An exposed phenylalanine marks this site on the DUF4920 domain-containing protein from Marinihelvus fidelis. It shares the surface with a tyrosine, an arginine, a lysine-bearing loop and strands that mix small hydrophobic residues with glutamates.

Target sequence: MGDVTRLSAPVESTAEYEVFGDAMTDKAPGLSVSEAVASLGDNGPESVRVTTTINKVCQKKGCFFIAQEGDTVVRVTFHDYAFFIPTDTAGKPVTLVGELVRTPISQAQADHYADDLGEAPEPIAGAFEYAIEASSVLIQR

Starting minibinder, 80 residues: GPAEDDFSDEELEFFFTPQFVFSLHRWRRRRAAGERPTAEDLIEAALAAARKILSERELREFREFLEERVREYGLPEEPQ

Computed backbone of the complex, before any changes:
């Protein structure tokens, strides 16, 4: 029996699931991570409902988790750090409501002085990072 | 102790960029609503939220990161 940290109480708890953060009255499944990122127009933010599996949870406080579908990795943090999830939730199905962004890795660095500086290592153009700031999270037991 | 409980550098990288991006979006919405926030307003709001999970050392690193980002984006230092 390992240590489990549960800093937040669920706002709803049943034998099948726990809800953290804002109440989730509509519990329908959302898009997969792959579907959500494919539907993102520009870099966002875009409101999303996503259903996926928790891959890795911050063991310190449960203050973020990682979801991965194929080569797509999404970092999920919680709005205003208003709630945390249990640290023993890796492998569990999750449905979240929040906002999704795509972040180009080096665009801001490249834009200002590229012409004059003749720089050291090239920015990694075209690579992206995906993040969700969730306001409500439903975790299956 | 607290220093042993700090996030790793890799974990901080998972936070810093998306936190700036979401803070920038909130900052831009304030301007669209008629407010005149400064670069420091963005930084202070982001730090206030992050105090719930970051140590004092990590907050200093986050502030430095945010200062560089607002400078790169040319955000105003005074209300305008």
């Amino acid at each position: 029996m390992g240590d489990v940290t549960r800093l937040s109480a669920p706002v709803e708890s049943t034998a099948e699931y726990e809800v953290f953060g804002d109440a989730m009255t509509d519990k329908a499944p959302g898009l997969s991570v792959s579907e959500a990122v494919a539907s993102l127009g520009d870099n966002g933010p875009e409101s999303v409902r996503v259903t996926t599996t928790i891959n890795k949870v911050c063991q310190k406080k449960g203050c973020f988790f990682i979801a991965q579908e194929g080569d797509t990795v999404v970092r999920v943090t919680f709005h205003d750090y208003a709630f945390f999830i249990p640290t023993d939730t890796a492998g569990k199905p999750v449905t979240l409501v929040g906002e999704l962004v795509r972040t180009p890795i080096s665009q801001a660095q490249a834009d200002h002085y590229a012409d004059d500086l003749g720089e050291a290592p090239e920015p990694i153009a075209g690579a992206f990072e995906y993040a969700i700031e969730a306001s409500s999270v439903l975790i299956q037991r | 102790g607290p220093a042993e409980d700090d996030f790793s550098d890799e974990e901080l990288e998972f936070f810093f960029t998306p936190q700036f991006v979401f803070s920038l979006h909130r900052w831009r919405r304030r301007r669209a609503a008629g407010e005149r926030p400064t670069a420091e307003d963005l930084i202070e709001a982001a730090l206030a939220a992050a105090r719930k999970i970051l140590s004092e050392r990590e907050l200093r690193e986050f502030r430095e990161f945010l200062e560089e980002r607002v400078r790169e984006y040319g955000l105003p230092e005074e209300p305008q």

All structures and binding changes here come from a computational model judging predicted interfaces, not from measurement. Each step mutates the parent, the best binder so far.

## Step 1: Positions 14, 15 and 22

Q: Binder Phe14 touches target Ile66 and Arg75, Phe15 meets target Phe64 and Thr77, and Phe22 covers the target strands around Val101 and Ala131. What comes of tryptophan in place of Phe14, valine in place of Phe15 and asparagine in place of Phe22?

A: The modelled interface deteriorates sharply, and the parent stays. No reliable pose emerges. Lost hydrophobic packing is plausible, but no single mutation can be blamed.

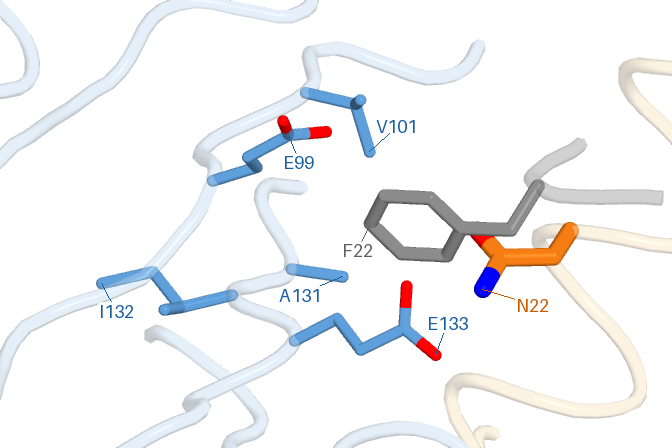
Asparagine (orange) in place of Phe22 (gray), with target residues including Val101, Ala131 and Glu133 in blue. Here and below, any dashes link polar atoms that lie close in one sampled model; a bond that most other predictions lack is treated as absent in the text.

## Step 2: Position 50

Q: Binder Ala50 only grazes target Tyr81. What does asparagine in place of Ala50 do?

A: It is predicted to be very harmful and is dropped. The binder cannot be placed with confidence, perhaps because a larger, polar side chain disturbs the packing of its second helix.

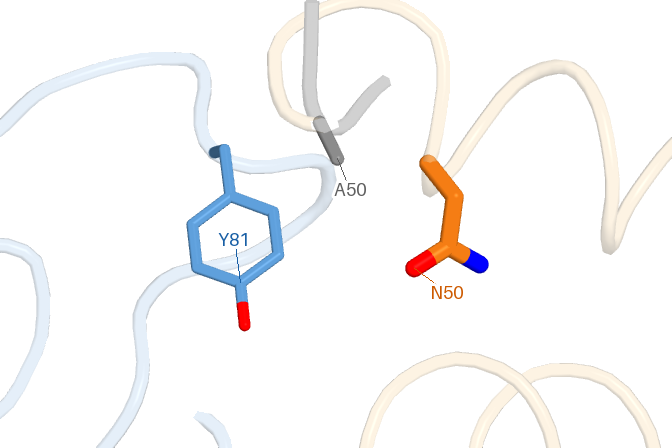
Asparagine in place of Ala50, with target Tyr81.

## Step 3: Positions 17 and 45

Q: Binder Thr17 rests on target Thr103, while Ala45 has no lasting target contact. What about arginine in place of Thr17 and aspartate in place of Ala45?

A: The modelled interface improves, and both mutations carry forward. Arg17 forms a salt bridge with target Glu129, though binder Gln19 loses its hydrogen bond to target Thr77. Asp45 stays off the target, so the new charge pair is the likelier cause, but neither mutation is tested alone.

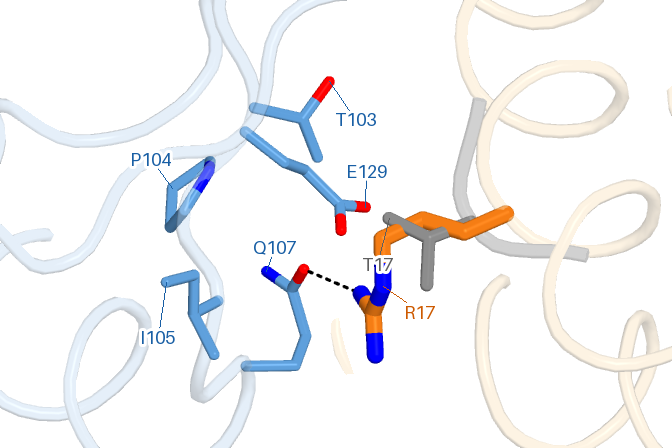
Arginine in place of Thr17, with target residues including Thr103 and Glu129.

## Step 4: Positions 14 and 18

Q: Binder Phe14 lies against target Phe64, Ile66 and Arg75, and Pro18 against target Arg75 and Ala131. How do methionine in place of Phe14 and isoleucine in place of Pro18 fare?

A: The predicted effect is negative, so neither is kept. Met14 retains the same partners, while Ile18 meets target Phe64, Arg75 and Thr77. Binder Val21 loses target Val101, suggesting that extra bulk at 18 may nudge the first helix.

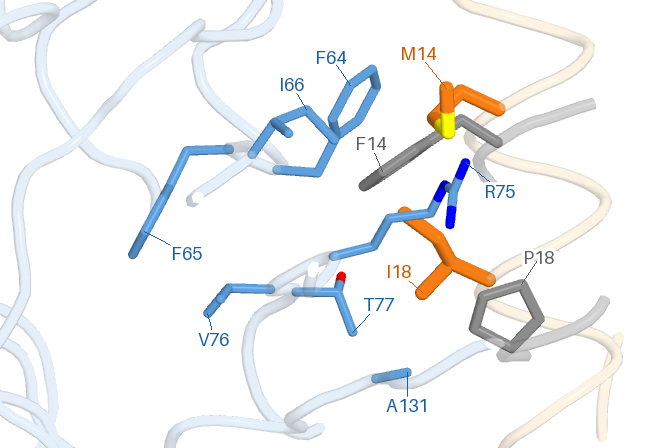
Methionine in place of Phe14 and isoleucine in place of Pro18, with target Phe64, Ile66, Arg75 and Thr77.

## Step 5: Position 19

Q: Binder Gln19 brushes target Tyr81. What happens with asparagine in place of Gln19?

A: The mutation is predicted to be harmless, and the parent stays. Asn19 packs against and hydrogen-bonds to target Tyr81, but binder Glu11 loses target Phe64, possibly cancelling the gain.

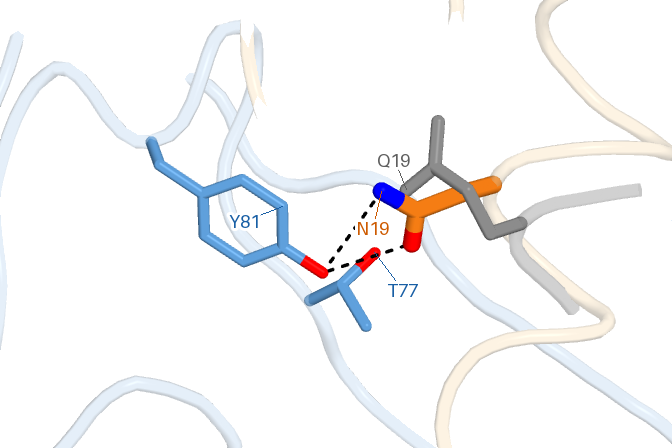
Asparagine in place of Gln19, with target Thr77 and Tyr81.

## Step 6: Positions 11, 21 and 28

Q: Binder Glu11 touches target Phe64, Val21 touches target Val101, and Arg28 has no steady partner. What follows from leucine in place of Glu11, glutamine in place of Val21 and asparagine in place of Arg28?

A: The predicted effect is strongly negative, and all are discarded. The pose shifts: Gln21 hydrogen-bonds to target Thr103 and the Glu129 backbone, Leu11 hardly reaches target Phe64, and Asn28 stays free. The new bonds may not repay the lost packing.

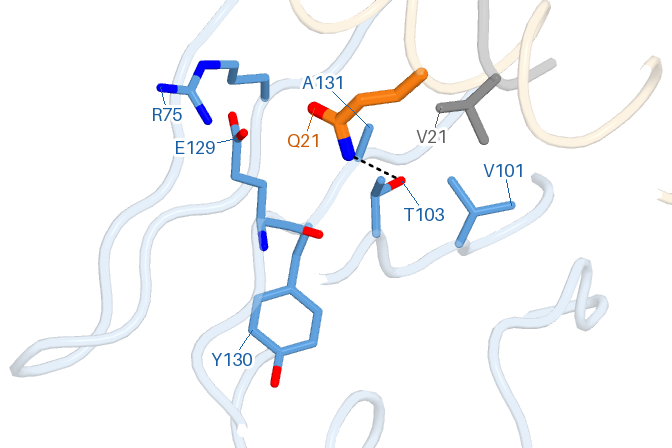
Glutamine in place of Val21, with target Val101, Thr103 and Glu129.

## Step 7: Position 28

Q: Binder Arg28, in the first helix, makes no lasting target contact. What does phenylalanine in place of Arg28 do?

A: The modelled interface deteriorates greatly, so the parent stands. Phe28 reaches target Gly118, while binder Pro18 loses target Ala131 and binder Lys52 loses target Tyr81. These small changes do not readily explain so large a drop.

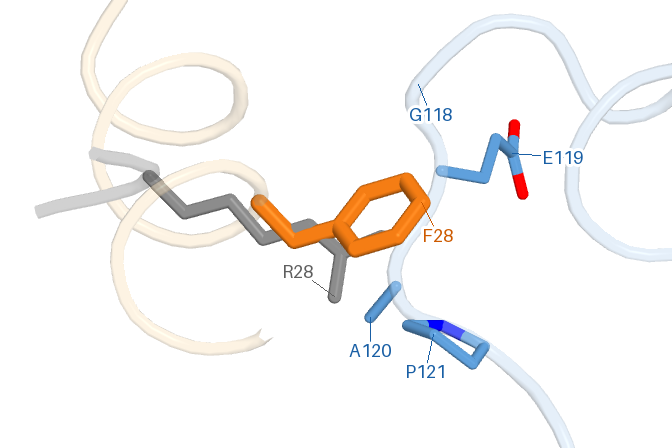
Phenylalanine in place of Arg28, with target Gly118 through Pro121.

## Step 8: Position 13

Q: Binder Glu13 has marginal contact with target Arg75. How does methionine in place of Glu13 fare?

A: It is predicted to be very harmful and is rejected. Met13 finds no steady partner, the pose moves, and binder Phe7 loses target Lys60 and Cys63. An acid near the target's arginine may help position the helix despite little direct contact.

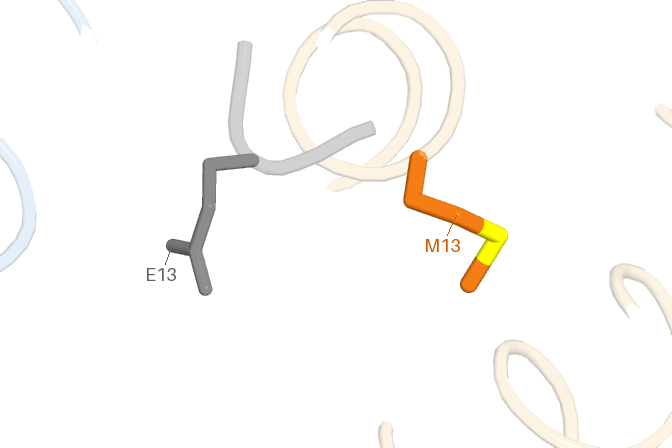
Methionine in place of Glu13, with the old binder laid onto the new pose and no target residue near enough to draw.

## Step 9: Positions 7, 14 and 75

Q: Binder Phe7 sits on target Cys58, Lys60 and Cys63, and Phe14 on target Phe64, Ile66 and Arg75; binder Leu75 has no steady contact. What about asparagine in place of Phe7, methionine in place of Phe14 and asparagine in place of Leu75?

A: A large negative effect is predicted, and none is kept. Asn7 only skims target Lys60, Met14 loses target Arg75, and Asn75 remains unengaged. Losing the ring against the target loop probably matters, though its share is not isolated.

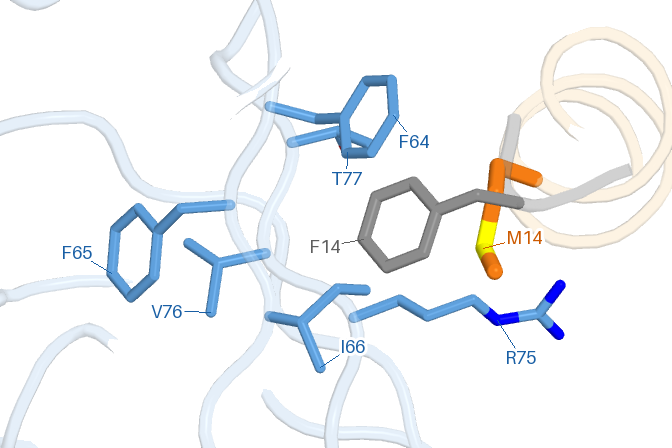
Methionine in place of Phe14, with target Phe64, Ile66 and Arg75.

## Step 10: Position 15

Q: In this parent, binder Phe15 leans on target Tyr81. What happens with leucine in place of Phe15?

A: The mutation is predicted to be helpful and joins the parent. Leu15 keeps target Tyr81 and adds Cys63 and Phe64. A compact, branched side chain seems to fit this hydrophobic patch better than a flat ring.

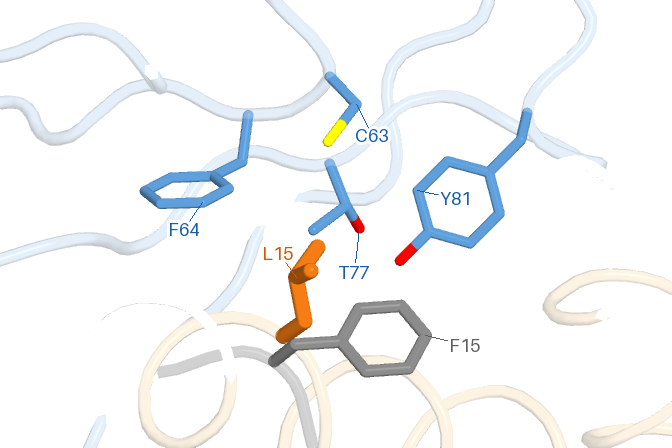
Leucine in place of Phe15, with target Cys63, Phe64, Thr77 and Tyr81.

## Step 11: Positions 14, 18 and 22

Q: Binder Phe14 contacts target Phe64, Ile66 and Arg75; Pro18, target Arg75, Thr77 and Ala131; and Phe22, target Glu99, Val101 and Ala131 through Glu133. What comes of histidine in place of Phe14, alanine in place of Pro18 and leucine in place of Phe22?

A: The predicted effect is positive, and all three carry forward. His14 preserves the packing and adds a hydrogen bond to target Arg75. Ala18 keeps only target Arg75, and Leu22 keeps target Ala131 and Glu133. The new bond may help, as may alanine's greater comfort in a helix, but the credit cannot be divided.

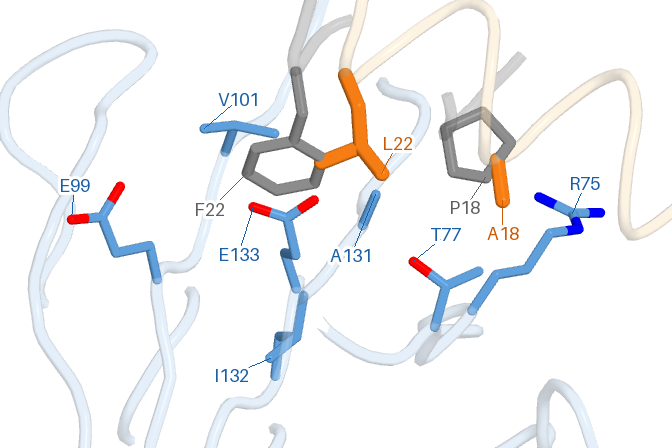
Leucine in place of Phe22 and alanine in place of Pro18, with target Arg75, Val101, Ala131 and Glu133.

## Step 12: Position 69

Q: Binder Arg69, in the third helix, hydrogen-bonds to target Gln109 and Tyr113. What does histidine in place of Arg69 do?

A: The modelled interface holds about level, and Arg69 stays. His69 bonds only to target Gln109. New contacts from binder Tyr73 to target Ile105 and Ser106 may compensate.

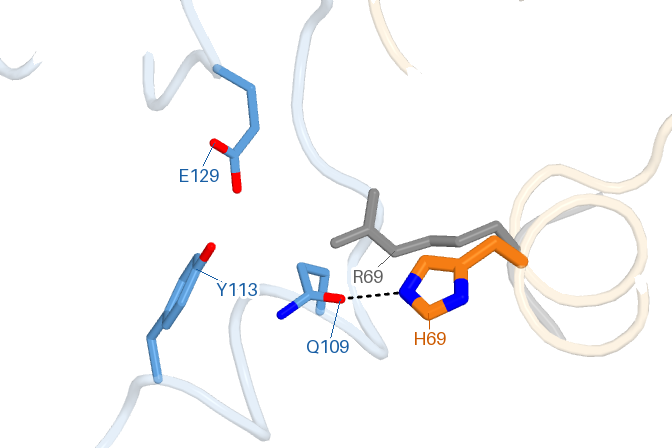
Histidine in place of Arg69, with target Gln109, Tyr113 and Glu129.

## Step 13: Position 21

Q: Binder Val21 nestles among target Val101, Arg102, Thr103 and Ala131. What about leucine in place of Val21?

A: The predicted effect is neutral, leaving the parent unchanged. Leu21 trades target Val101 and Arg102 for Glu129 and Tyr130, apparently an even exchange.

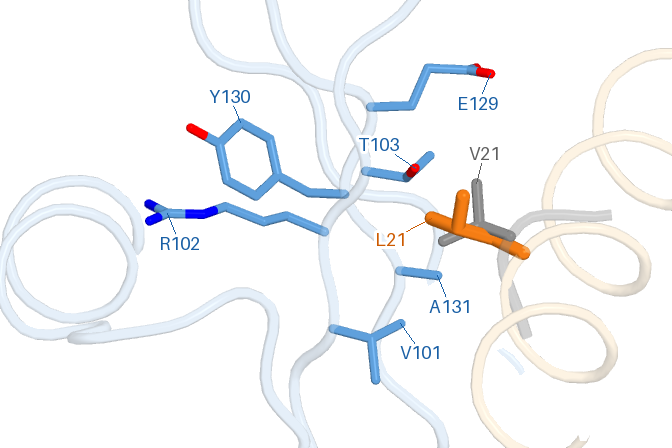
Leucine in place of Val21, with target Val101, Thr103, Glu129 and Ala131.

## Step 14: Positions 22 and 24

Q: Binder Leu22 touches target Ala131 and Glu133, and Leu24 touches target Thr103. How do tyrosine in place of Leu22 and alanine in place of Leu24 fare?

A: The pair is predicted to be harmless but is not adopted. Tyr22 packs more widely and hydrogen-bonds to target Thr77 and the Ile132 backbone. Losses may offset this: Ala24 scarcely reaches target Thr103, and hydrogen bonds to target Tyr81 and the Asp80 backbone disappear.

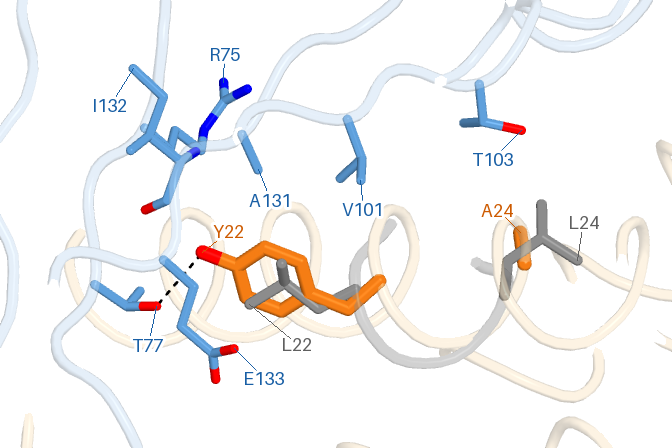
Tyrosine in place of Leu22 and alanine in place of Leu24, with target Thr77, Thr103 and Ile132.

## Step 15: Position 6

Q: Binder Asp6, in a loop, grazes target Lys60. What follows from leucine in place of Asp6?

A: Little change is predicted, and the parent stays. Leu6 touches that lysine just as lightly, suggesting this side chain contributes little.

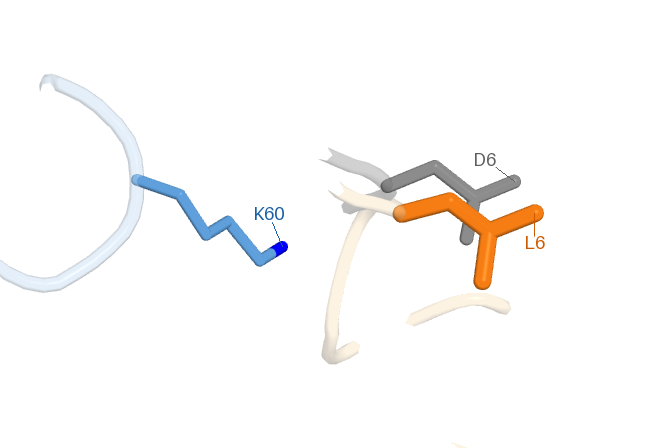
Leucine in place of Asp6, with target Lys60.

## Step 16: Position 28

Q: Binder Arg28 now hydrogen-bonds to target Thr103. What does phenylalanine in place of Arg28 do in this parent?

A: Here it is predicted to be harmless, though it is not kept. Phe28 rests on target Pro104, perhaps making up for the lost bond. The contrast with step 7 suggests that a mutation's effect depends on its parent.

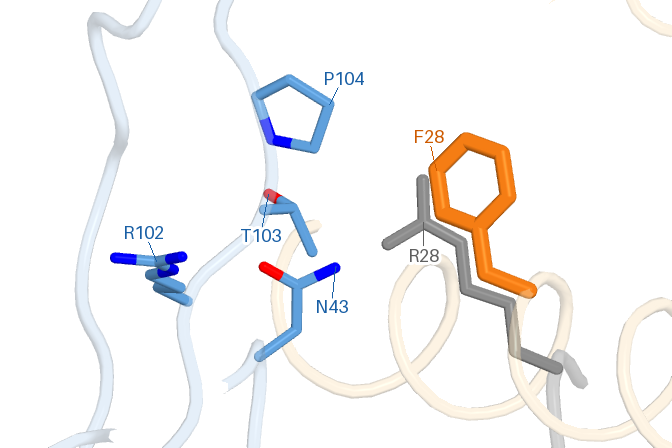
Phenylalanine in place of Arg28, with target Thr103 and Pro104.

## Step 17: Position 28

Q: With binder Arg28 still bonded to target Thr103, what about glutamate in place of Arg28?

A: The modelled interface fares about the same, and Arg28 stays. Glu28 merely brushes target Asn43, so the bond to target Thr103 appears dispensable.

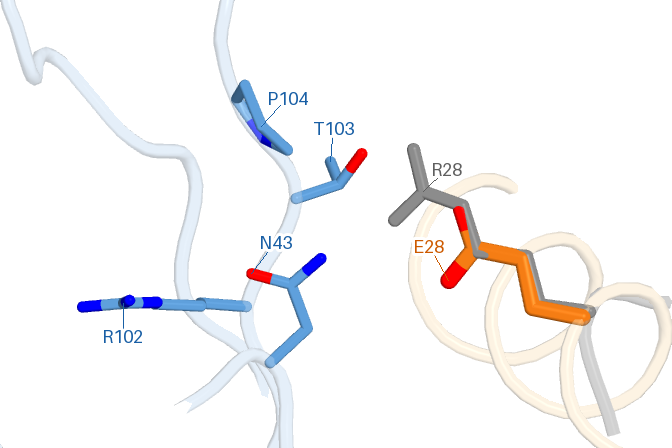
Glutamate in place of Arg28, with target Asn43 and Thr103.

## What the predictions favor

The best design comes from step 11, and its confidently predicted interface is far better than the starting one. It carries His14, Leu15, Arg17, Ala18, Leu22 and Asp45.

Final sequence: GPAEDDFSDEELEHLFRAQFVLSLHRWRRRRAAGERPTAEDLIEDALAAARKILSERELREFREFLEERVREYGLPEEPQ

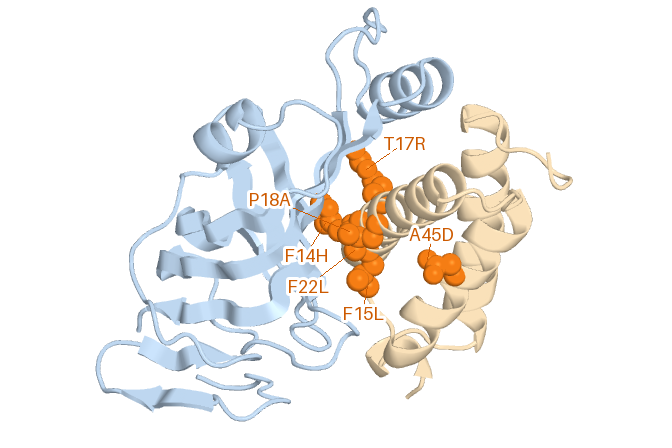
The final complex, with the target pale blue, the binder pale orange and side chains that differ from the start as orange spheres.

The predictions favor hydrophobic cover around target Cys63, Phe64 and Tyr81, supplied by binder Phe7, Leu15 and Ile53. Leucine at 15 is the only gain traced to a single mutation. Nearby, binder Gln19 hydrogen-bonds to target Tyr81, and binder Lys52 pairs with target Asp80.

Along the binder's first helix, the favored combinations put histidine at 14 and a small residue at 18 against target Arg75, with arginine at 17 reaching target Glu129. Facing the target strands, valine or leucine suits binder position 21, and leucine or an aromatic ring suits 22. In the final design, positions 6, 28 and 69 tolerate the replacements tried.

The predictions disfavor methionine at 13 and asparagine at 50, although the original residues hardly touch the target. Asparagine at 7 or 22, glutamine at 21, methionine at 14 and isoleucine at 18 also merit caution, though each appears only alongside other mutations.